Scientist: A proline sits in a loop between two lysines at this site on the target, an antibiotic biosynthesis monooxygenase from Hyphomicrobiales.

The target sequence is MTEALEIVTFRLKPGKTAGFAAAFAAANEPVSDWLRRQPGFLSRHLAERGNSWIDVVRWQSREDAQAAAEKIMAEIGDYAAFQAIDPESIDMSHALVIASA

The starting antibody Fv is VH: EVQLVESGGGLVQPGKSLKLSCEASGFTFSNNGMHWVRQAPGRGLESVAYINDILAIIKYADAVKGRFTVSRDNAKNLLFLQMNILKSEDTAMYYCARTQNGRSYWGQGTMVTVSS VL: DIQMTQSPSSLPASLGDRVTINCQASQDISDLLNWYQQKPGKAPKLLIYYANNLADGVPSRFSGSGSGRDSSFTISSLESEDIGSYYCQQSDELPSTFGPGTKLEIK

The two are predicted to dock like this:
């Protein structure tokens, strides 16, 4: 199977969440717990870059990433981490992994 | 360059159906949400529908709930609006639109006229 | 759905005037508010996002302010090209509802 990266960039809603990195990181622990239980999950790196965020999840296959994406909002869409995101700022892409070190 | 081009408008009788399309180019279509917004002649802007596959969000204005369905085909860069049980109040210019990263892109619109 | 109102509904003004348009939301939307300009026969154009940020290519005579339920949009010195309709739009909850619009006309 070819591993896949799921790469999401986004901004937080200003003024409603205080915008603090530590608070957003803590709000994401339940999301990471949910992801760890999904078939094919390998790793997650959530990073802050200026006034935006980069979330990279590595999956065993693109199909595993797709399966998780199809159910994540129904199962945990009400988690605080998702409510903090400005939906107009989201950019999502996928890439196939051809080499790892 | 980003382009959004609506099509499928026309004259239709009350109670009938019409399907609008919006073709997108110049960006990766699947990366964020899309809006349908309408404007009756001489009137203001009114949100109609929203779809975001990433967040699994589909939302409708109250006036169209149960009659309109928004959908998209990301492989073909197409956004759709299925309009059923059309009423004269649905007469408007229909725009597809995308907002991303503090920028907003709109098509030129397609006119829907509901009249007997 | 969040209800949006605007005042005034029609605004005749002279070239060079300072023009202010107000927008109110039915609930706290923080600074999640946009302003659009629409010229006759054209699609809307984004002017202001997050209440006070100028969109790309928008002249500095345009500005916005506000938070919570109340926001305002200002043109510091009206120019003839500013004729058109102006709409606020909340972006806090979907669907992103618009105000009813303000028609700006040159006297």
């Amino acid at each position: 199977m070819t591993e896949a990266l799921e790469i999401v960039t986004f901004r937080l809603k200003p003024g409603k969440t205080a915008g603090f990195a530590a608070a957003f990181a803590a709000a994401n622990e339940p999301v990471s717990d949910w992801l760890r239980r999904q078939p094919g999950f390998l790793s997650r790196h959530l990073a802050e870059r200026g006034n935006s965020w980069i979330d990279v999840v590595r999956w065993q296959s693109r199909e595993d990433a797709q399966a998780a994406a199809e159910k994540i909002m129904a199962e945990i869409g009400d988690y605080a981490a998702f409510q903090a995101i400005d939906p107009e700022s989201i950019d999502m892409s996928h890439a196939l992994v051809i080499a790892s070190a | 360059e980003v382009q959004l081009v609506e099509s499928g408008g026309g004259l239709v009788q009350p109670g009938k159906s019409l399907k609008l399309s919006c073709e997108a180019s110049g960006f990766t279509f699947s990366n964020n949400g899309m809006h349908w917004v309408r404007q009756a002649p001489g009137r203001g802007l009114e949100s109609v529908a929203y779809i975001n596959d990433i967040l699994a969000i589909i939302k409708y204005a109250d006036a169209v709930k149960g009659r309109f369905t928004v959908s998209r085909d990301n492989a073909k860069n197409l956004l759709f609006l299925q309009m059923n049980i059309l009423k004269s109040e649905d007469t408007a210019m229909y725009y597809c639109a995308r907002t991303q990263n503090g920028r907003s892109y709109w098509g030129q619109g397609t006119m829907v006229t509901v009249s007997s | 759905d969040i209800q949006m109102t605007q005042s005034p509904s029609s605004l005749p003004a002279s070239l060079g005037d300072r023009v202010t348009i107000n927008c109110q939301a039915s609930q706290d939307i923080s600074d999640l508010l946009n302003w659009y300009q629409q010229k006759p026969g054209k699609a809307p154009k984004l002017l202001i996002y997050y209440a006070n940020n100028l969109a790309d290519g928008v002249p500095s005579r345009f500005s916005g302010s506000g938070s919570g339920r109340d926001s305002s949009f200002t043109i510091s010195s009206l120019e003839s090209e500013d004729i058109g309709s102006y709409y606020c739009q909340q972006s806090d909850e979907l669907p992103s509802t618009f105000g009813p619009g303000t028609k700006l006309e040159i006297k």

Colleague: All structures here are models, and every outcome is a prediction drawn from them. Numbering is sequential along each chain. HC and LC mark the antibody's heavy and light chains, and unmarked residues are the target's. Each mutation goes into the parent, the best design so far.

Scientist: HC Ala56 rests against Met73. What does HC alanine 56 to isoleucine do?

Colleague: Computed binding goes down. No reliable pose emerges, but a branched side chain may be too bulky beside this helix.

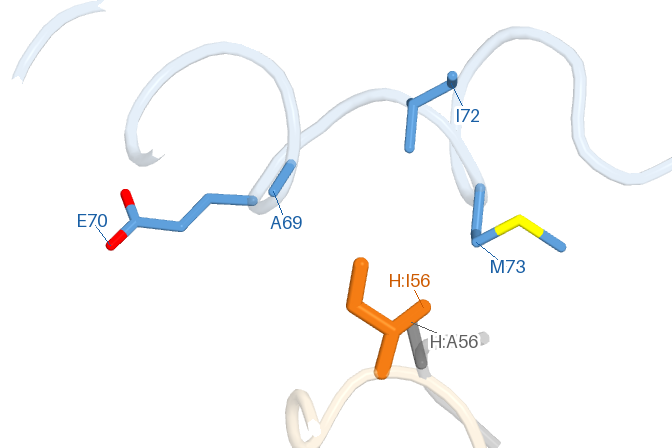
HC alanine 56 to isoleucine near Ala69, Glu70, Ile72 and Met73, with the old side chain gray, the new orange and the target blue. Only one of the repeated predictions is pictured each time, with dashes for its possible hydrogen bonds; the discussion ignores those that don't recur across predictions.

Scientist: And HC leucine 55 to isoleucine? The leucine touches Met73, Pro87 and Ile90.

Colleague: That design is a poorer predicted binder, with an uncertain pose. Branching nearer the backbone may fit this nonpolar patch less well.

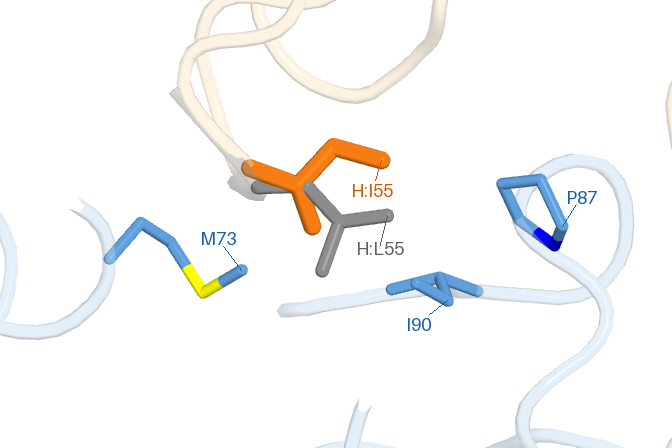
HC leucine 55 to isoleucine, with Met73, Pro87 and Ile90.

Scientist: What about HC leucine 55 to proline, at the same patch?

Colleague: It is predicted to diminish binding, and the placement is again unclear. Proline has less reach and may distort the loop.

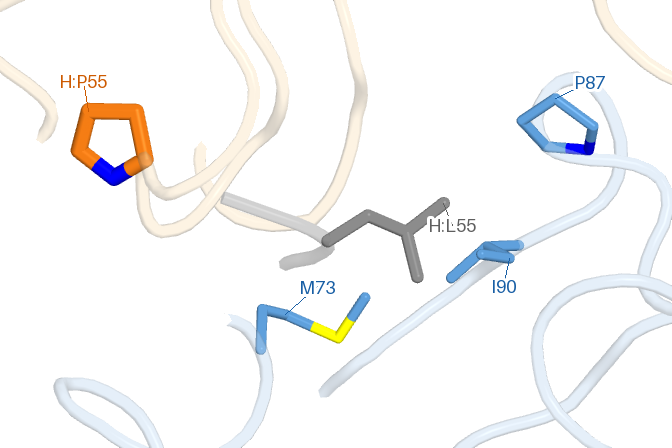
HC leucine 55 to proline, with Met73, Pro87 and Ile90.

Scientist: LC Tyr50 lies against Pro14 and Asp86, hydrogen bonding to the latter. How does LC tyrosine 50 to phenylalanine fare?

Colleague: Computed binding drops, with no dependable pose. Phenylalanine lacks the hydroxyl, which suggests the bond to Asp86 matters.

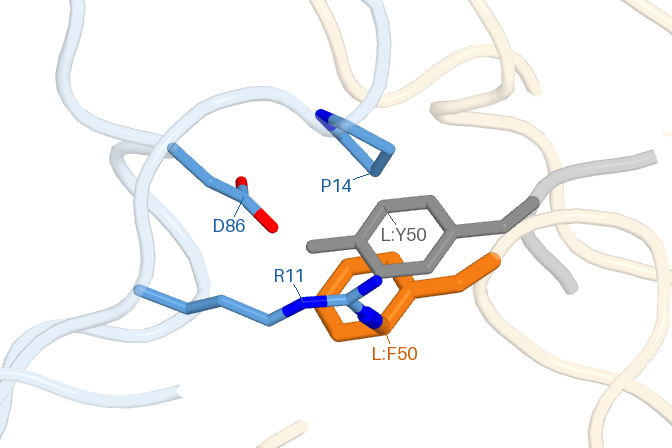
LC tyrosine 50 to phenylalanine, with Arg11, Pro14 and Asp86.

Scientist: Take HC asparagine 31 to glutamate. The asparagine touches Asp91 and hydrogen bonds to it.

Colleague: The result is a poorer predicted binder that the model cannot place firmly. A carboxylate would probably repel Asp91.

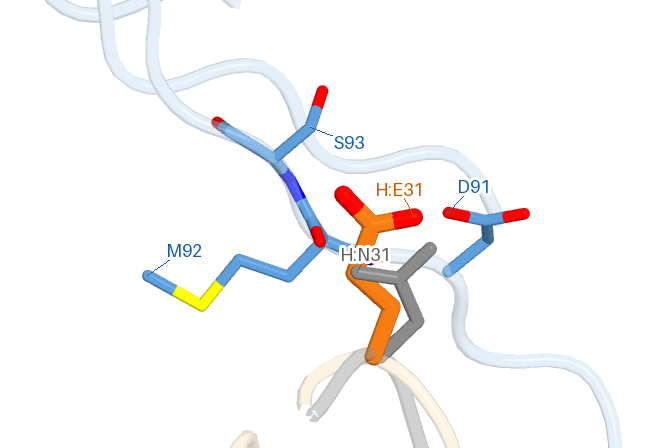
HC asparagine 31 to glutamate, with Asp91, Met92 and Ser93.

Scientist: LC Asp31 sits against Pro14. What happens with LC aspartate 31 to leucine?

Colleague: It is predicted to boost binding, and this design becomes the parent. Leucine keeps the contact, and proline's nonpolar ring likely suits a hydrocarbon better than a charge.

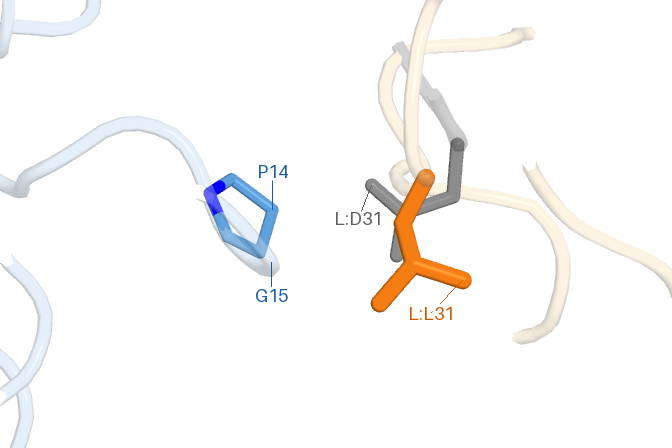
LC aspartate 31 to leucine, with Pro14 and Gly15.

Scientist: How about HC asparagine 101 to leucine? The asparagine only grazes Arg11, Glu88 and Ser89.

Colleague: Computed binding falls sharply. Leucine leans on Arg11, but HC Gln100 loses its hydrogen bond to the Ile90 backbone. A greasy group may unsettle this polar area.

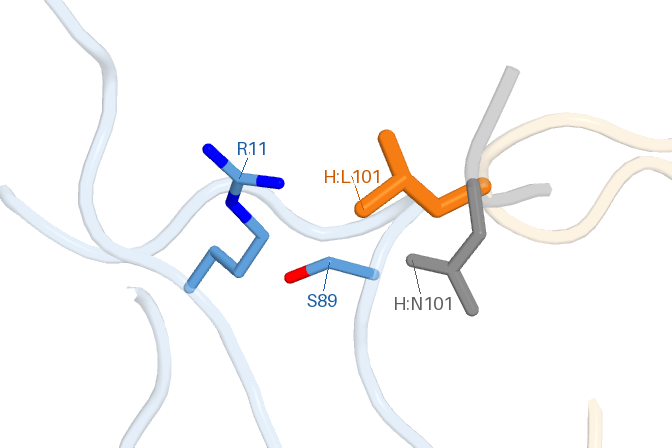
HC asparagine 101 to leucine, with Arg11 and Ser89.

Scientist: HC Ile54 covers Ile90, Asp91 and Met92. What comes of HC isoleucine 54 to leucine?

Colleague: It makes a poorer predicted binder. Leucine touches only Met92, apparently giving up contact for nothing in return.

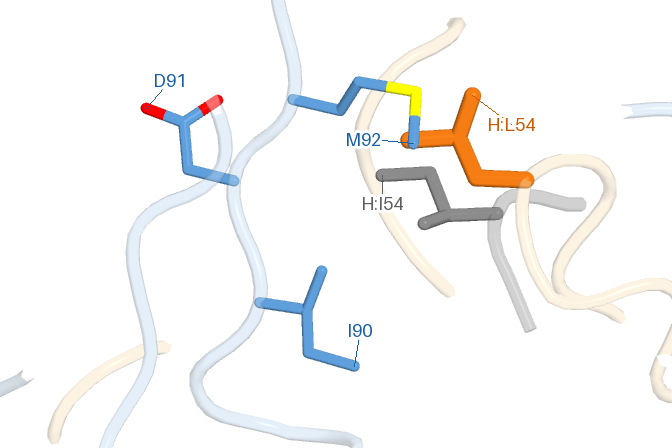
HC isoleucine 54 to leucine, with Ile90, Asp91 and Met92.

Scientist: LC Asp92 forms salt bridges with Lys13 and Lys16, and its backbone hydrogen bonds to Lys13. And LC aspartate 92 to leucine?

Colleague: Computed binding goes down steeply, leaving no trustworthy pose. Leucine cannot pair with the lysines and may offer nothing to compensate.

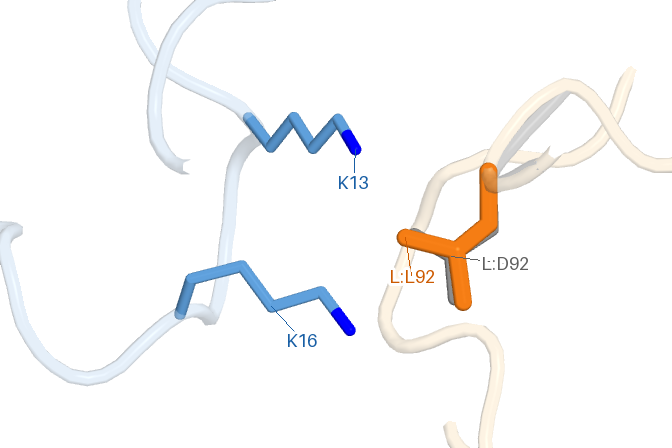
LC aspartate 92 to leucine, with Lys13 and Lys16.

Scientist: Back at the isoleucine on Ile90, Asp91 and Met92, what does HC isoleucine 54 to lysine give?

Colleague: A better predicted binder, which becomes the parent. Lysine lies along Met92 and hydrogen bonds to its backbone. HC Asn31 now bonds to that backbone through its own, and HC Asn32 gains bonds to Asp91 and the Ile90 backbone. HC Leu55 leaves Pro87 and HC Ala56 leaves Met73, but the polar network probably outweighs those losses.

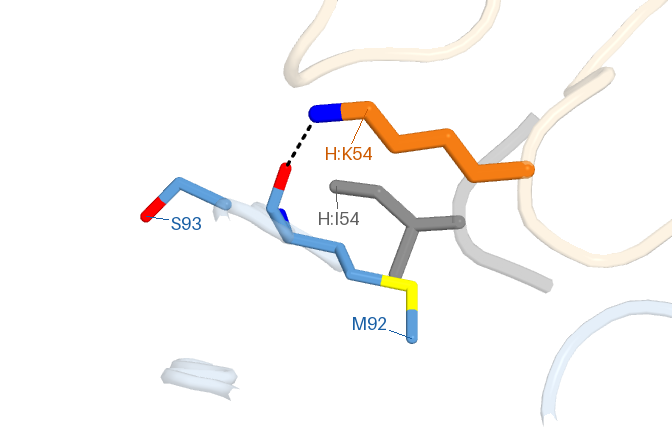
HC isoleucine 54 to lysine, with Met92 and Ser93.

Scientist: LC Ser30 touches Lys16 and hydrogen bonds to the backbone of Pro14 and Gly15. What about LC serine 30 to glycine?

Colleague: Computed binding holds about level, so the parent stays. Glycine hardly reaches those residues, but new contacts may compensate: the LC Asp28 backbone bonds to Lys16, LC Leu31 bonds backbone to backbone with Pro14, and LC Leu32 meets Asp86.

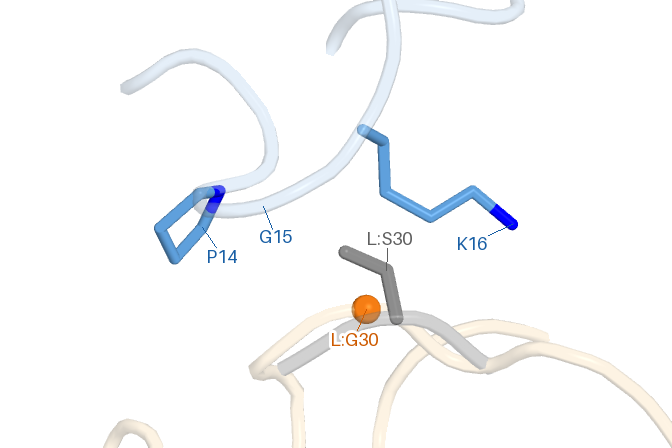
LC serine 30 to glycine, with Pro14, Gly15 and Lys16.

Scientist: HC Ala56 now rests on Glu70. How does HC alanine 56 to glutamine do?

Colleague: It is predicted to diminish binding. Glutamine still touches Glu70 but adds no hydrogen bond. Together with isoleucine, it suggests this position prefers something small.

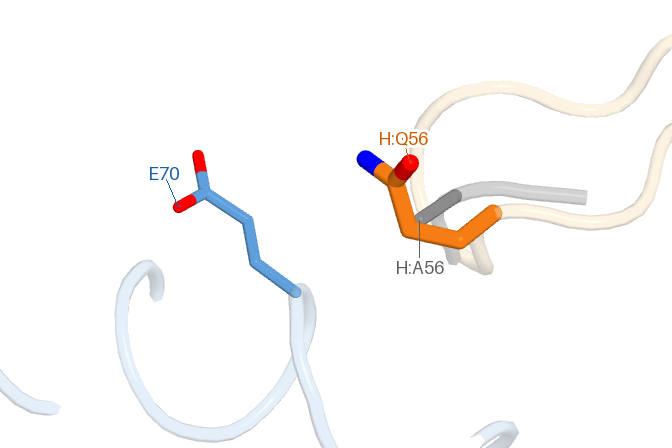
HC alanine 56 to glutamine, with Glu70.

Scientist: And LC leucine 94 to phenylalanine, where the leucine meets Pro87?

Colleague: That is a much poorer predicted binder, with no convincing pose. The rigid ring may be too large for the space.

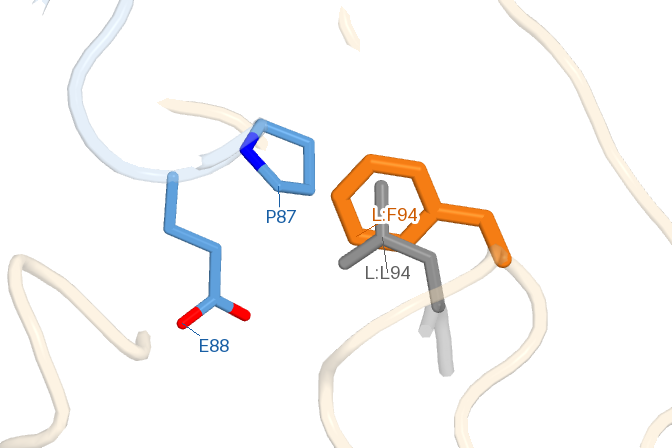
LC leucine 94 to phenylalanine, with Pro87 and Glu88.

Scientist: LC Tyr50 still touches Pro14 and bonds to Asp86. What does LC tyrosine 50 to isoleucine do?

Colleague: Computed binding plunges, and the pose is unresolved. Isoleucine lacks both ring and hydroxyl, so it probably serves neither partner well.

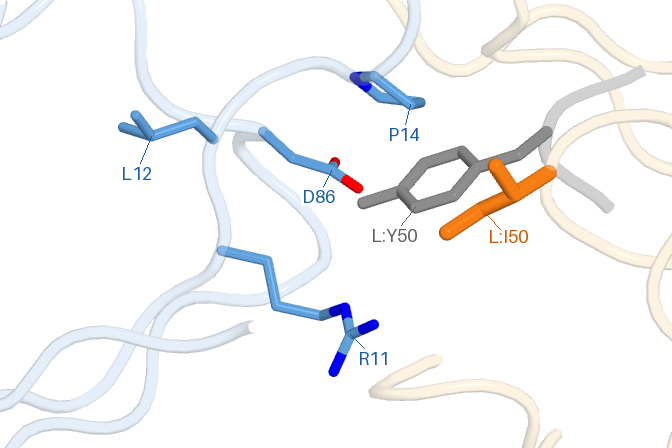
LC tyrosine 50 to isoleucine, with Arg11, Leu12, Pro14 and Asp86.

Scientist: LC Ser96 hydrogen bonds to Glu88. How about LC serine 96 to arginine?

Colleague: It is predicted to diminish binding greatly. Arginine does form a salt bridge with Glu88, but HC Asn32 and HC Gln100 lose their bonds to the backbone of Ile90 and Ser89, respectively. Its bulk may push the partners out of register.

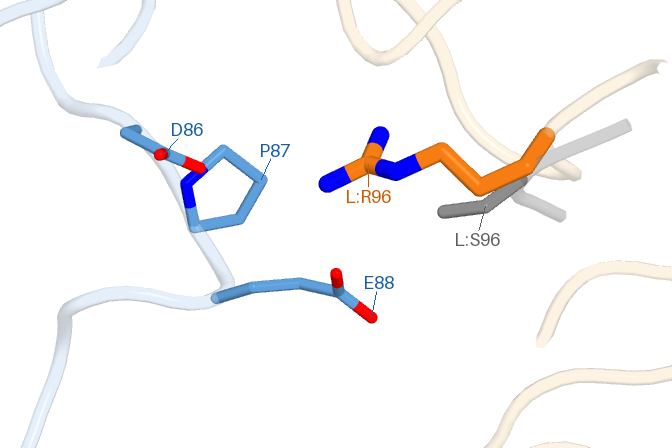
LC serine 96 to arginine, with Asp86, Pro87 and Glu88.

Scientist: HC Asn52 just brushes Ile90. What happens with HC asparagine 52 to leucine?

Colleague: Computed binding goes up, making this the parent. Leucine settles against Ile90, a hydrophobic match that seems worth HC Leu55 losing touch with Met73.

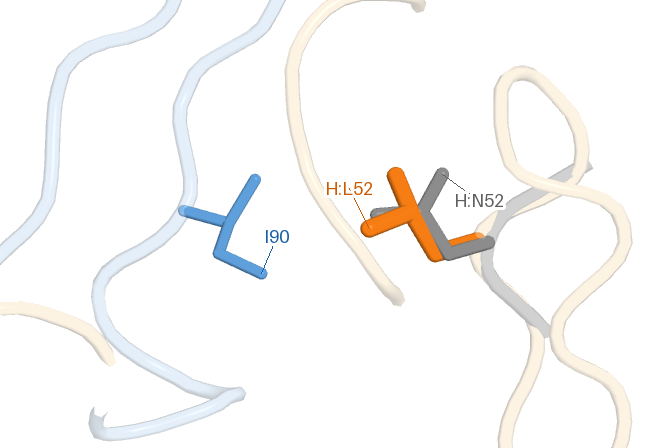
HC asparagine 52 to leucine, with Ile90.

Scientist: And LC aspartate 92 to tyrosine, replacing the salt bridges to Lys13 and Lys16 and a backbone bond to Lys13?

Colleague: Predicted binding is essentially unchanged, and the parent stays. Those bonds go, but tyrosine lies against Lys13. The charge therefore seems dispensable, perhaps because an aromatic ring suits lysine in a way leucine does not.

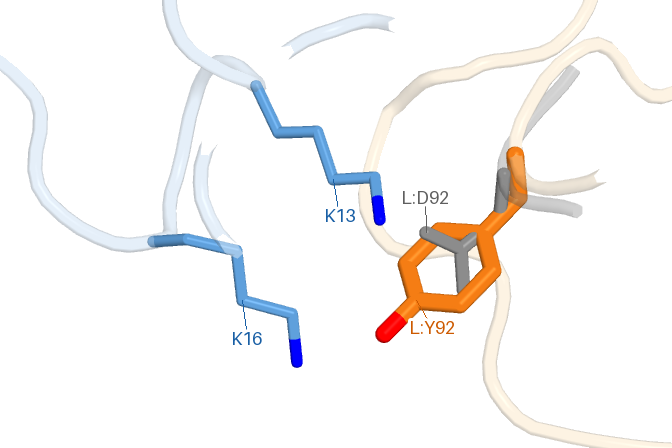
LC aspartate 92 to tyrosine, with Lys13 and Lys16.

Scientist: Which design is best overall?

Colleague: The one combining LC aspartate 31 to leucine, HC isoleucine 54 to lysine and HC asparagine 52 to leucine. It is a far better predicted binder than the start, with a confidently modelled interface.

Its sequence is VH: EVQLVESGGGLVQPGKSLKLSCEASGFTFSNNGMHWVRQAPGRGLESVAYILDKLAIIKYADAVKGRFTVSRDNAKNLLFLQMNILKSEDTAMYYCARTQNGRSYWGQGTMVTVSS VL: DIQMTQSPSSLPASLGDRVTINCQASQDISLLLNWYQQKPGKAPKLLIYYANNLADGVPSRFSGSGSGRDSSFTISSLESEDIGSYYCQQSDELPSTFGPGTKLEIK

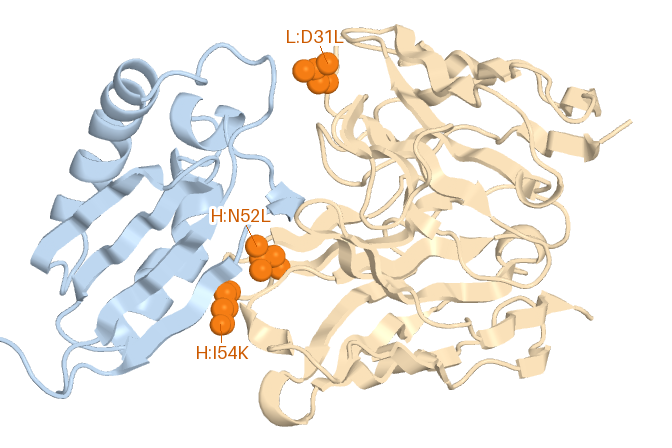
The whole final complex, with the target pale blue, the binder pale orange and the mutated side chains as orange spheres.

Scientist: So what does this target want from a binder?

Colleague: The predictions favor hydrogen bonds along the stretch from Glu88 to Met92, supplied by HC Asn31, Asn32, His35, Lys54 and Gln100, plus the small LC Ser96. They favor leucine on the nonpolar spots: HC 52 and 55 at Ile90, LC 31 at Pro14 and LC 94 at Pro87. LC 50 does best as tyrosine, spanning Pro14 and Asp86, while the lysines accept aspartate or tyrosine at LC 92.

They disfavor extra bulk at HC 56, LC 94 and LC 96, an acid facing Asp91, and leucine at HC 54, HC 101 or LC 92. Even a new salt bridge can be a poor trade when hydrogen bonds to the target's backbone are lost.